Researcher: A glutamate stands out in the largely hydrophobic helical patch that this nanobody faces on TOM20, the mitochondrial import receptor subunit.

Target sequence: MIGLPDLKDVEAVQKFFLEEVQLGEELLARGDYEKGVDHLSNAVSVCGQPQQLLQVLQQTLPHPVFQMLIQRLPAVRQRFLAGMTAQNLVEDDVE

Starting nanobody: QVQLVESGGGLVQAGGSLRLSCTASGRTDIIKLMAWFRQAPGKEREFLATVSLIFDHTYYMDSVKGRFTISRDKGKNTVYLQMDSLKPEDTAVYYCTAAKSIVSPPDYWGQGTQVTVSS

Predicted structure:
Amino acid sequence: MIGLPDLKDVEAVQKFFLEEVQLGEELLARGDYEKGVDHLSNAVSVCGQPQQLLQVLQQTLPHPVFQMLIQRLPAVRQRFLAGMTAQNLVEDDVE
Amino acid sequence: QVQLVESGGGLVQAGGSLRLSCTASGRTDIIKLMAWFRQAPGKEREFLATVSLIFDHTYYMDSVKGRFTISRDKGKNTVYLQMDSLKPEDTAVYYCTAAKSIVSPPDYWGQGTQVTVSS
């Protein structure tokens, strides 16, 4: 939950996307593939055109790393959907 | 702040080979990907192959897979494109490119080098 941007704020989402890509790349370069993939999965999950991004990543990542990303995406997407519901539920609870 | 210089183009007969070189200078520490593109007369630019500098991972489009090989010399900031079994359809200007991210389009382009394959 920490680090989830305001999903209604386009500039916050764009900043989150770029930061997660950069951090993912840095972790992958150090050999921390699991954490690197988690951050890239976050970037894919907030991307407006995730299929296009996945095509690029399939070209630029070694196949085992890309497969880790694909396997991680459903869990990351679930966390973002849950975060979206929690953001709305917290705001609606005041009503 | 990154400059790319291609060399090695020229005229070759069909079935022949050429090796293109691309040397990066300037702030090469920020480069995550290098790639080759080409543009034939009257056609759009075509992506050919890429090498990730993070992984030394290579990827090839089907049109050149098996005939072209991208490689790099880690010590010289240089990427190569070995082109074998050349066909007249490979005639184009070949561009070296570099990107600051594995997810972005090229940030830097070379001037291009002409490859002409005669029958």

With residues numbered sequentially along each chain, that glutamate is the target's E25. How does the binder meet it?

Modeller: All structures and outcomes here come from a prediction model, so real binding may differ. In the binder's CDR3, S101 and the backbone of I102 hydrogen-bond to E25. That backbone also bonds to target T60, while the side chains of I102 and V103 lie against target V21, E25, L53, L57 and L61. CDR2 spans target L28, A29 and Q59 through P62, and L33 of CDR1 rests on target T60. Each mutant is compared with the template, the best design so far.

Researcher: What does Y59H do in the binder's CDR2?

Modeller: The predicted effect is neutral, so the template stays. Histidine leans on target Q59 just as tyrosine does, and binder I54 picks up a contact with target E25. Either ring seems adequate here.

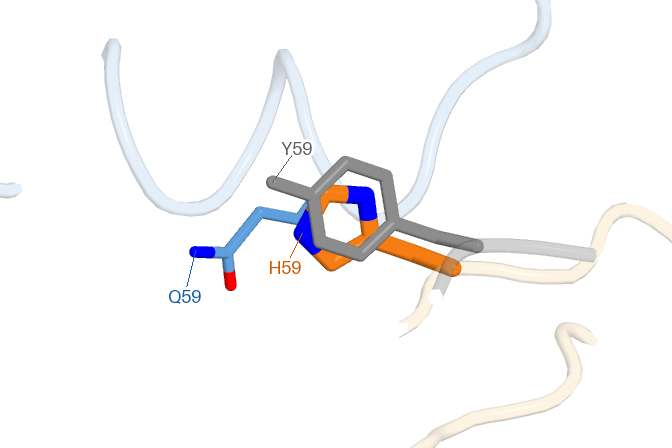
Y59H beside target Q59, with the old side chain gray, the new one orange and target residues blue. Only one of the repeated predictions is pictured each time, with dashes for its possible hydrogen bonds; a bond that most other predictions lack is treated as absent in the text.

Researcher: And H57T, in the same loop?

Modeller: It comes out behind in the prediction. Histidine hydrogen-bonds to the backbone of target Q59 and L61 and lies against T60, L61 and P62. Threonine bonds to the T60 backbone instead and packs only against P62, while binder I102 gains contact with target T60. These changes alone don't establish why it loses.

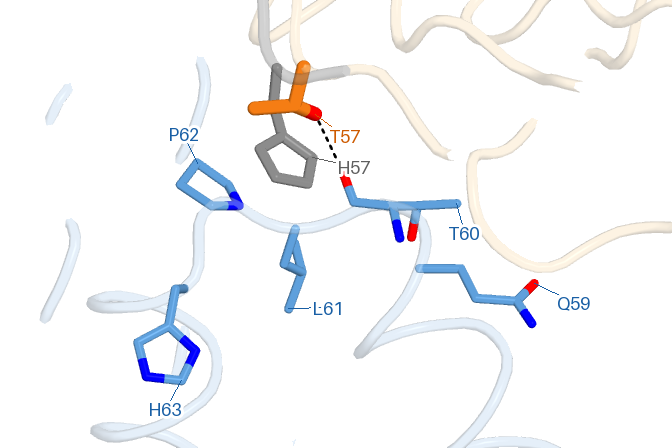
H57T with target Q59 through H63.

Researcher: What about H57W?

Modeller: That is expected to hurt. The histidine's backbone bonds give way to a complex that cannot be placed with confidence. Tryptophan may be too bulky to sit so close to the target's main chain.

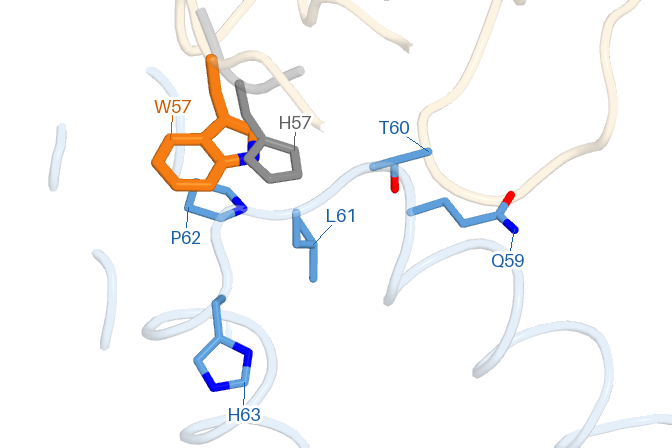
H57W near target Q59, T60, L61, P62 and H63.

Researcher: How does S52P+F55W+I102L fare?

Modeller: The modelled interface deteriorates sharply, and no reliable pose emerges. In the template, binder S52 grazes target T60, F55 covers target L28, L61 and P62, and I102 lies against target E25, L57 and L61. Proline could distort CDR2, or either hydrophobic replacement could fit badly, but their effects can't be separated.

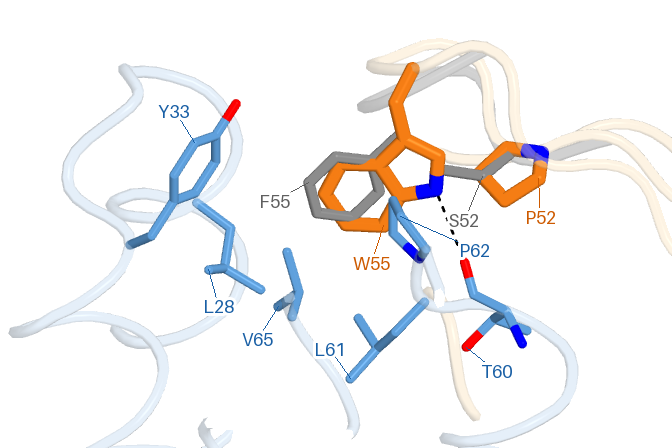
F55W and S52P amid target L28, Y33, T60, L61, P62 and V65.

Researcher: Take H57F+Y59T+V103S.

Modeller: The predicted effect is negative, with the binder's placement uncertain. Phenylalanine cannot make the histidine's hydrogen bonds, threonine removes the ring beside target Q59, and serine puts a hydroxyl where valine meets target V21, L53 and L57. Any of these could contribute.

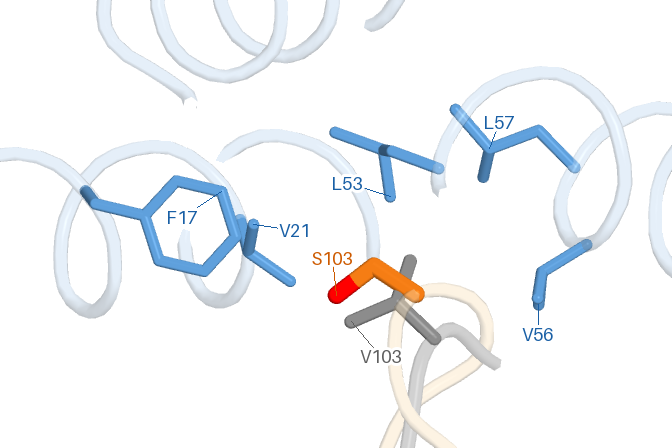
V103S with target F17, V21, L53, V56 and L57.

Researcher: What happens with S101D in CDR3?

Modeller: The modelled interaction gets much weaker. Serine hydrogen-bonds to target E25, whereas the aspartate mutant has no dependable pose. The likely cause is that a hydrogen-bond donor becomes a negative charge facing another carboxylate.

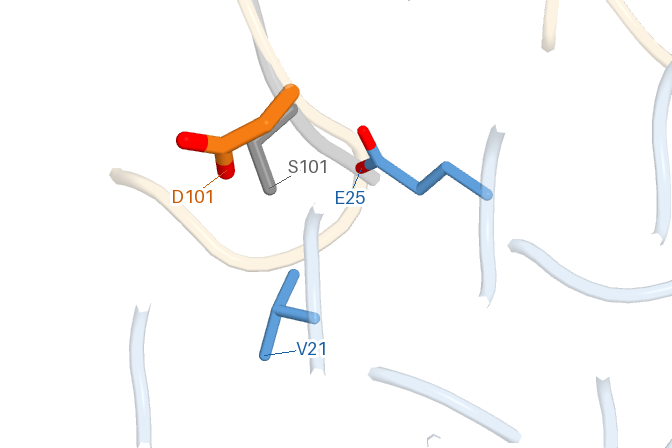
S101D next to target V21 and E25.

Researcher: And S52N+I102L+S104G?

Modeller: This mutant comes out behind in the prediction. Asparagine reaches the backbone of target T60 with a hydrogen bond. Leucine holds on to target E25 but loses isoleucine's bond to T60 and its packing on L57 and L61. Binder position 104 makes no steady contact either way. Binder K32 gains target E25, and F55 trades target L61 for Y33 and V65. Poorer burial at 102 is a plausible cause, though it isn't isolated.

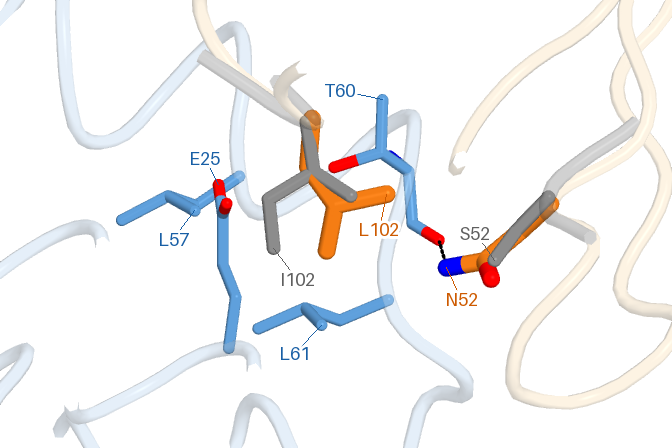
I102L and S52N with target E25, L57, T60 and L61.

Researcher: What does L33R+H57Q+Y59M give?

Modeller: A strongly negative predicted effect, and no trustworthy arrangement of the chains. The original residues all rest on the target's Q59 to P62 stretch. Arginine brings a charge to leucine's place against T60, and the other replacements swap rings for flexible chains, so the blame can't be assigned.

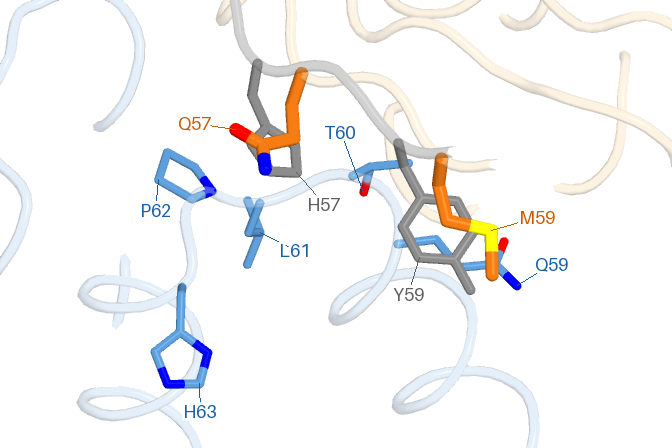
H57Q and Y59M alongside target Q59 through H63.

Researcher: How about H57N?

Modeller: The modelled interface improves, and this mutant becomes the template. Asparagine replaces histidine's bonds to target Q59 and L61 with one to the T60 backbone and keeps the packing on P62. Binder I54 also gains target E25. Threonine has the same partners at this position yet loses, so contacts don't explain the difference. The amide may offer better bonding geometry.

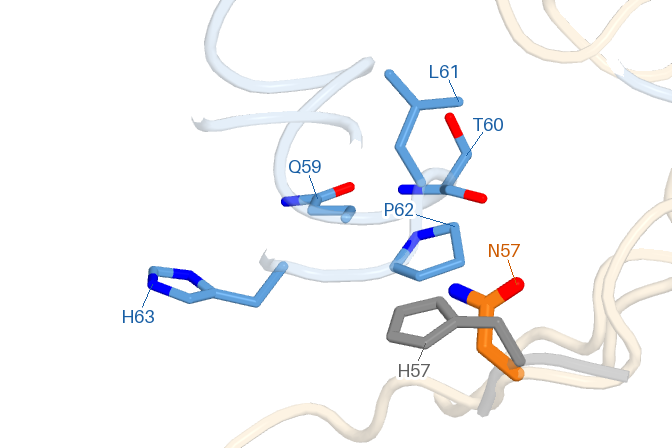
H57N facing target Q59, T60, L61, P62 and H63.

Researcher: With N57 in the binder, what does Y59W do?

Modeller: It comes out about level in the prediction and isn't kept. Tryptophan lies against target Q59 as tyrosine does. With histidine also tolerated, ring size seems to matter little here.

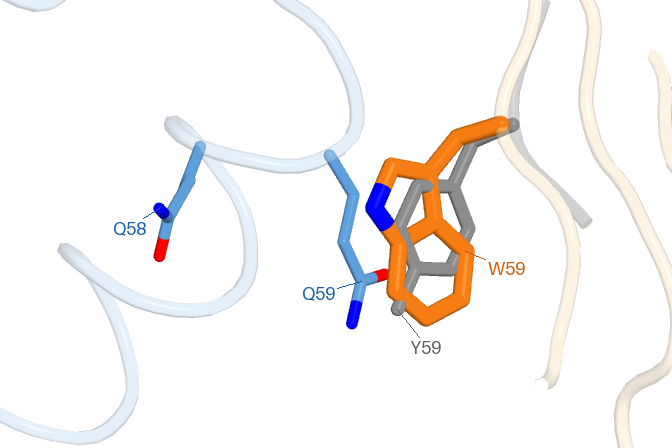
Y59W beside target Q58 and Q59.

Researcher: And L33E in CDR1?

Modeller: It is expected to hurt badly. The binder's leucine packs against target T60, but with glutamate the model finds no convincing pose. Burying a carboxylate costs it its water, probably with little compensation at this spot.

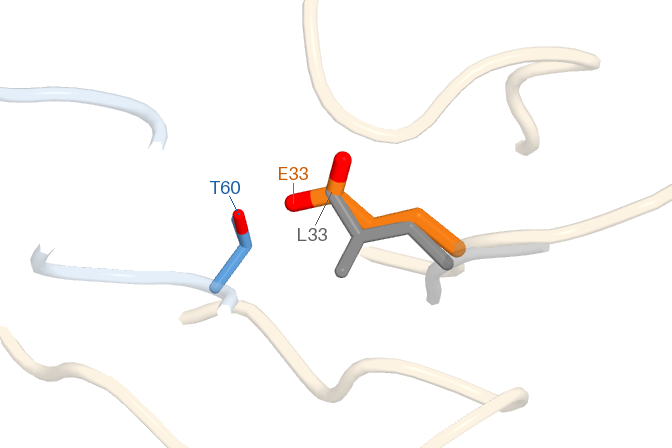
L33E with target T60.

Researcher: What about T50Y in CDR2?

Modeller: The modelled interaction gets far weaker. Threonine only brushes target Q59, and the tyrosine mutant cannot be positioned reliably. A large, rigid ring may overfill the available space.

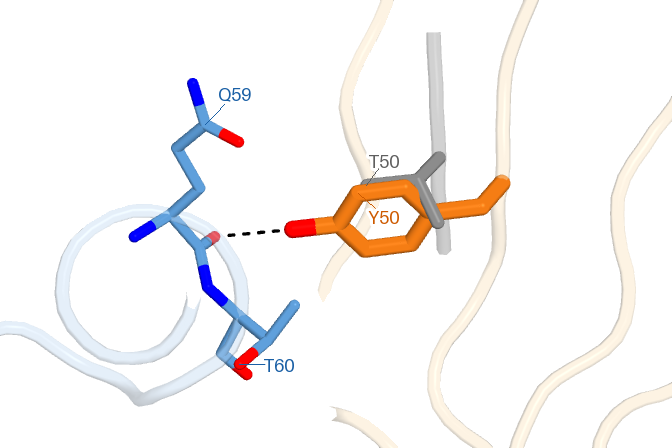
T50Y near target Q59 and T60.

Researcher: How does Y59W+I102W+V103A compare?

Modeller: It falls far behind in the prediction, with no settled pose. Y59W is neutral alone, which points toward CDR3, where isoleucine and valine normally cover target V21, L53, L57 and L61. Enlarging one and trimming the other may spoil that fit, but this mutant can't apportion the loss.

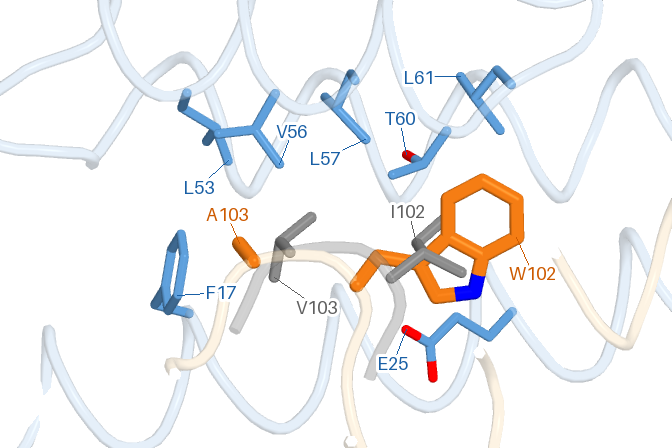
I102W and V103A laid onto the template's pose, with target residues including E25, L53, L57, T60 and L61.

Researcher: And F55W+Y59Q+S101N?

Modeller: The predicted effect is strongly negative, and the pose is uncertain. The mutations alter the phenylalanine over target L28, Y33, L61 and P62, the ring against target Q59 and the serine bonded to target E25. Both mutants containing F55W fare badly, but neither tests it alone.

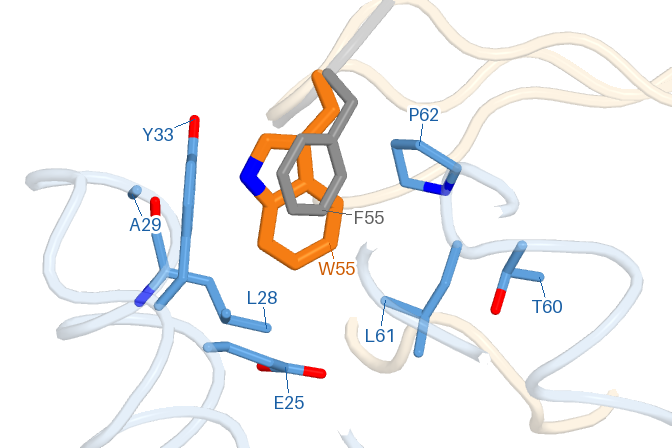
F55W laid onto the template's pose, with target residues including L28, Y33, L61 and P62.

Researcher: What does T50L do?

Modeller: It is expected to help, and it joins N57 in the template. Where threonine skims target Q59, leucine packs against T60. Binder I54 gains target L28 and I102 gains target T60, though F55 loses target L61. A medium aliphatic side chain seems to fill a gap that cannot take tyrosine.

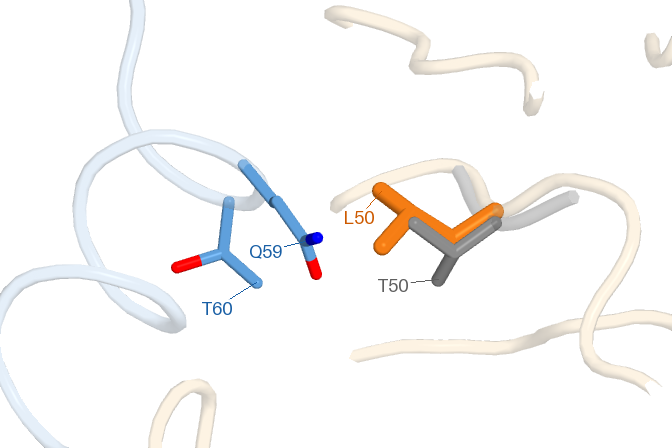
T50L beside target Q59 and T60.

Researcher: What about I102W by itself on that template?

Modeller: The modelled interface deteriorates. The backbone bonds to target E25 and T60 survive, but tryptophan gives up isoleucine's contact with target L57. Binder I54 also loses target E25 and L28, and F55 loses target V65. The larger ring may sit awkwardly with CDR2 as it stands.

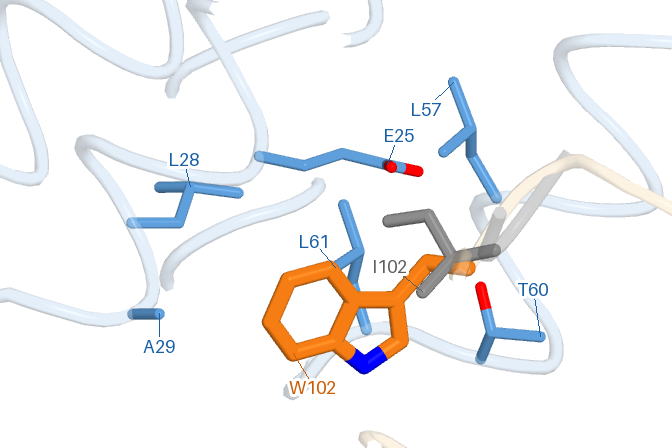
I102W among target E25, L28, A29, L57, T60 and L61.

Researcher: And V103A alone?

Modeller: The modelled interaction gets weaker. Valine nestles against target V21, L53 and L57, which alanine hardly reaches. Binder L50 gains target Q59, but I54 slips off target L28 and I102 off target T60. The hydrophobic hollow is probably left underfilled.

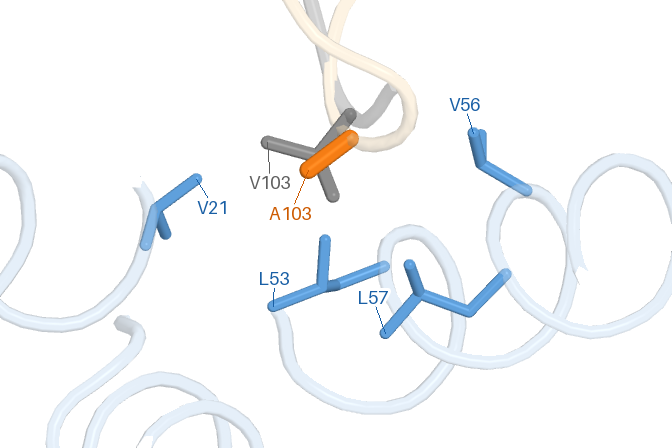
V103A facing target V21, L53, V56 and L57.

Researcher: How does I54V fare in CDR2?

Modeller: It too is expected to hurt. Isoleucine spans target E25, L28 and A29, while valine touches only A29, and binder I102 loses its packing on target T60. The shorter side chain may leave a gap in this template.

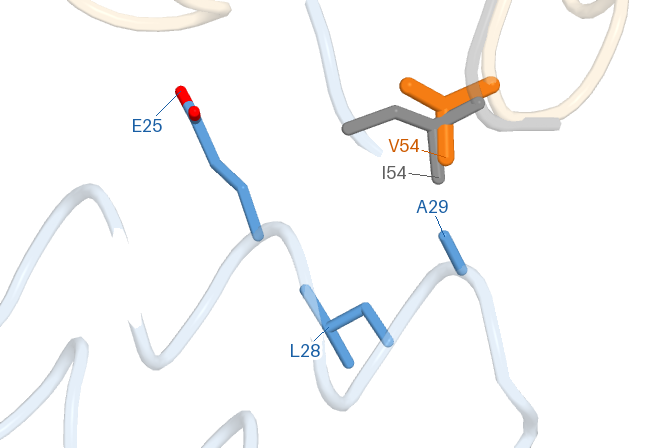
I54V with target E25, L28 and A29.

Researcher: What happens with S52N+I102W+P105S?

Modeller: It comes out far ahead in the prediction and becomes the template. Asparagine turns serine's glancing touch on target T60 into a hydrogen bond to its backbone. Tryptophan keeps the backbone bonds to target E25 and T60, stays against E25 and L61, and trades packing on L57 and T60 for L28. Neither proline nor serine at binder 105 makes steady contact. Binder K32 gains target E25 and L50 gains target Q59, while I54 loses target E25 and L28, and F55 loses target V65.

I102W loses alone on the same template, so the gain appears to need S52N, P105S or both. The new hydrogen bond is an appealing explanation, but it also forms in the losing S52N+I102L+S104G mutant, and removing proline could relax CDR3. The credit belongs to the combination.

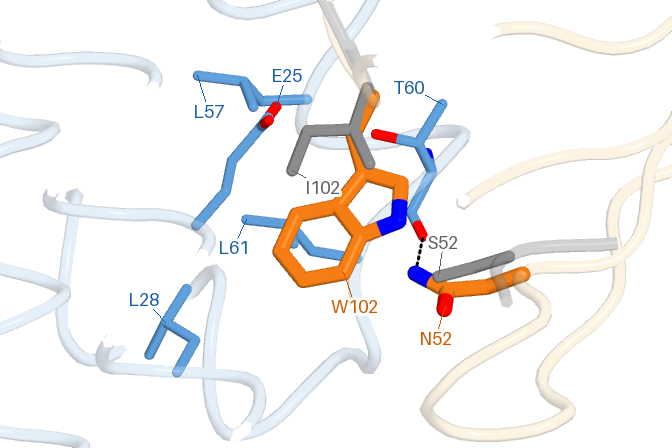
I102W and S52N with target E25, L28, L57, T60 and L61.

Researcher: Which design is best overall?

Modeller: The one carrying T50L+S52N+N57's parent mutation H57N, together with I102W+P105S. It is predicted to be far better than the start, with a confidently modelled interface.

Final nanobody: QVQLVESGGGLVQAGGSLRLSCTASGRTDIIKLMAWFRQAPGKEREFLALVNLIFDNTYYMDSVKGRFTISRDKGKNTVYLQMDSLKPEDTAVYYCTAAKSWVSSPDYWGQGTQVTVSS

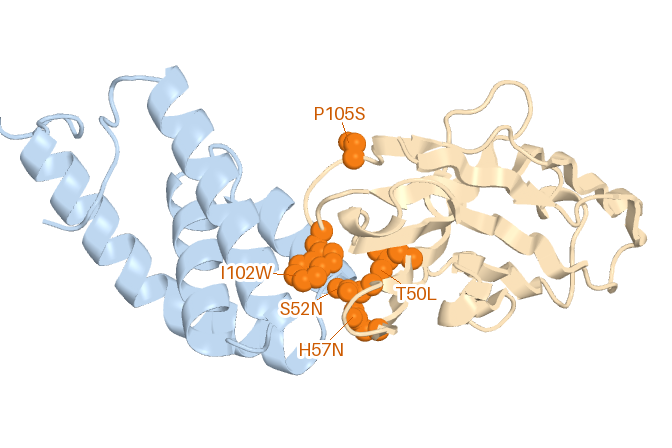
The final complex, with the target pale blue, the binder pale orange and side chains that differ from the start as orange spheres.

Researcher: So what does this target want from a binder?

Modeller: The predictions favor polar anchors on target E25 and T60, surrounded by well-fitted hydrophobic side chains. E25 takes hydrogen bonds from binder S101 and the backbone at 102. T60 bonds to that same backbone and to asparagines at binder 52 and 57, with leucines at 33 and 50 packed against it.

Binder 103 needs valine's bulk against target V21, L53 and L57, and isoleucine is preferred to valine at 54. Binder F55 covers target L28, Y33 and P62, though it is never changed alone. Tryptophan at 102 is favored only alongside N52 and S105, while binder 59 accepts tyrosine, histidine or tryptophan.

The predictions argue against acidic residues at binder 33 and 101, large rings at 50 and 57, threonine at 57, and trimming the side chains at 54 or 103.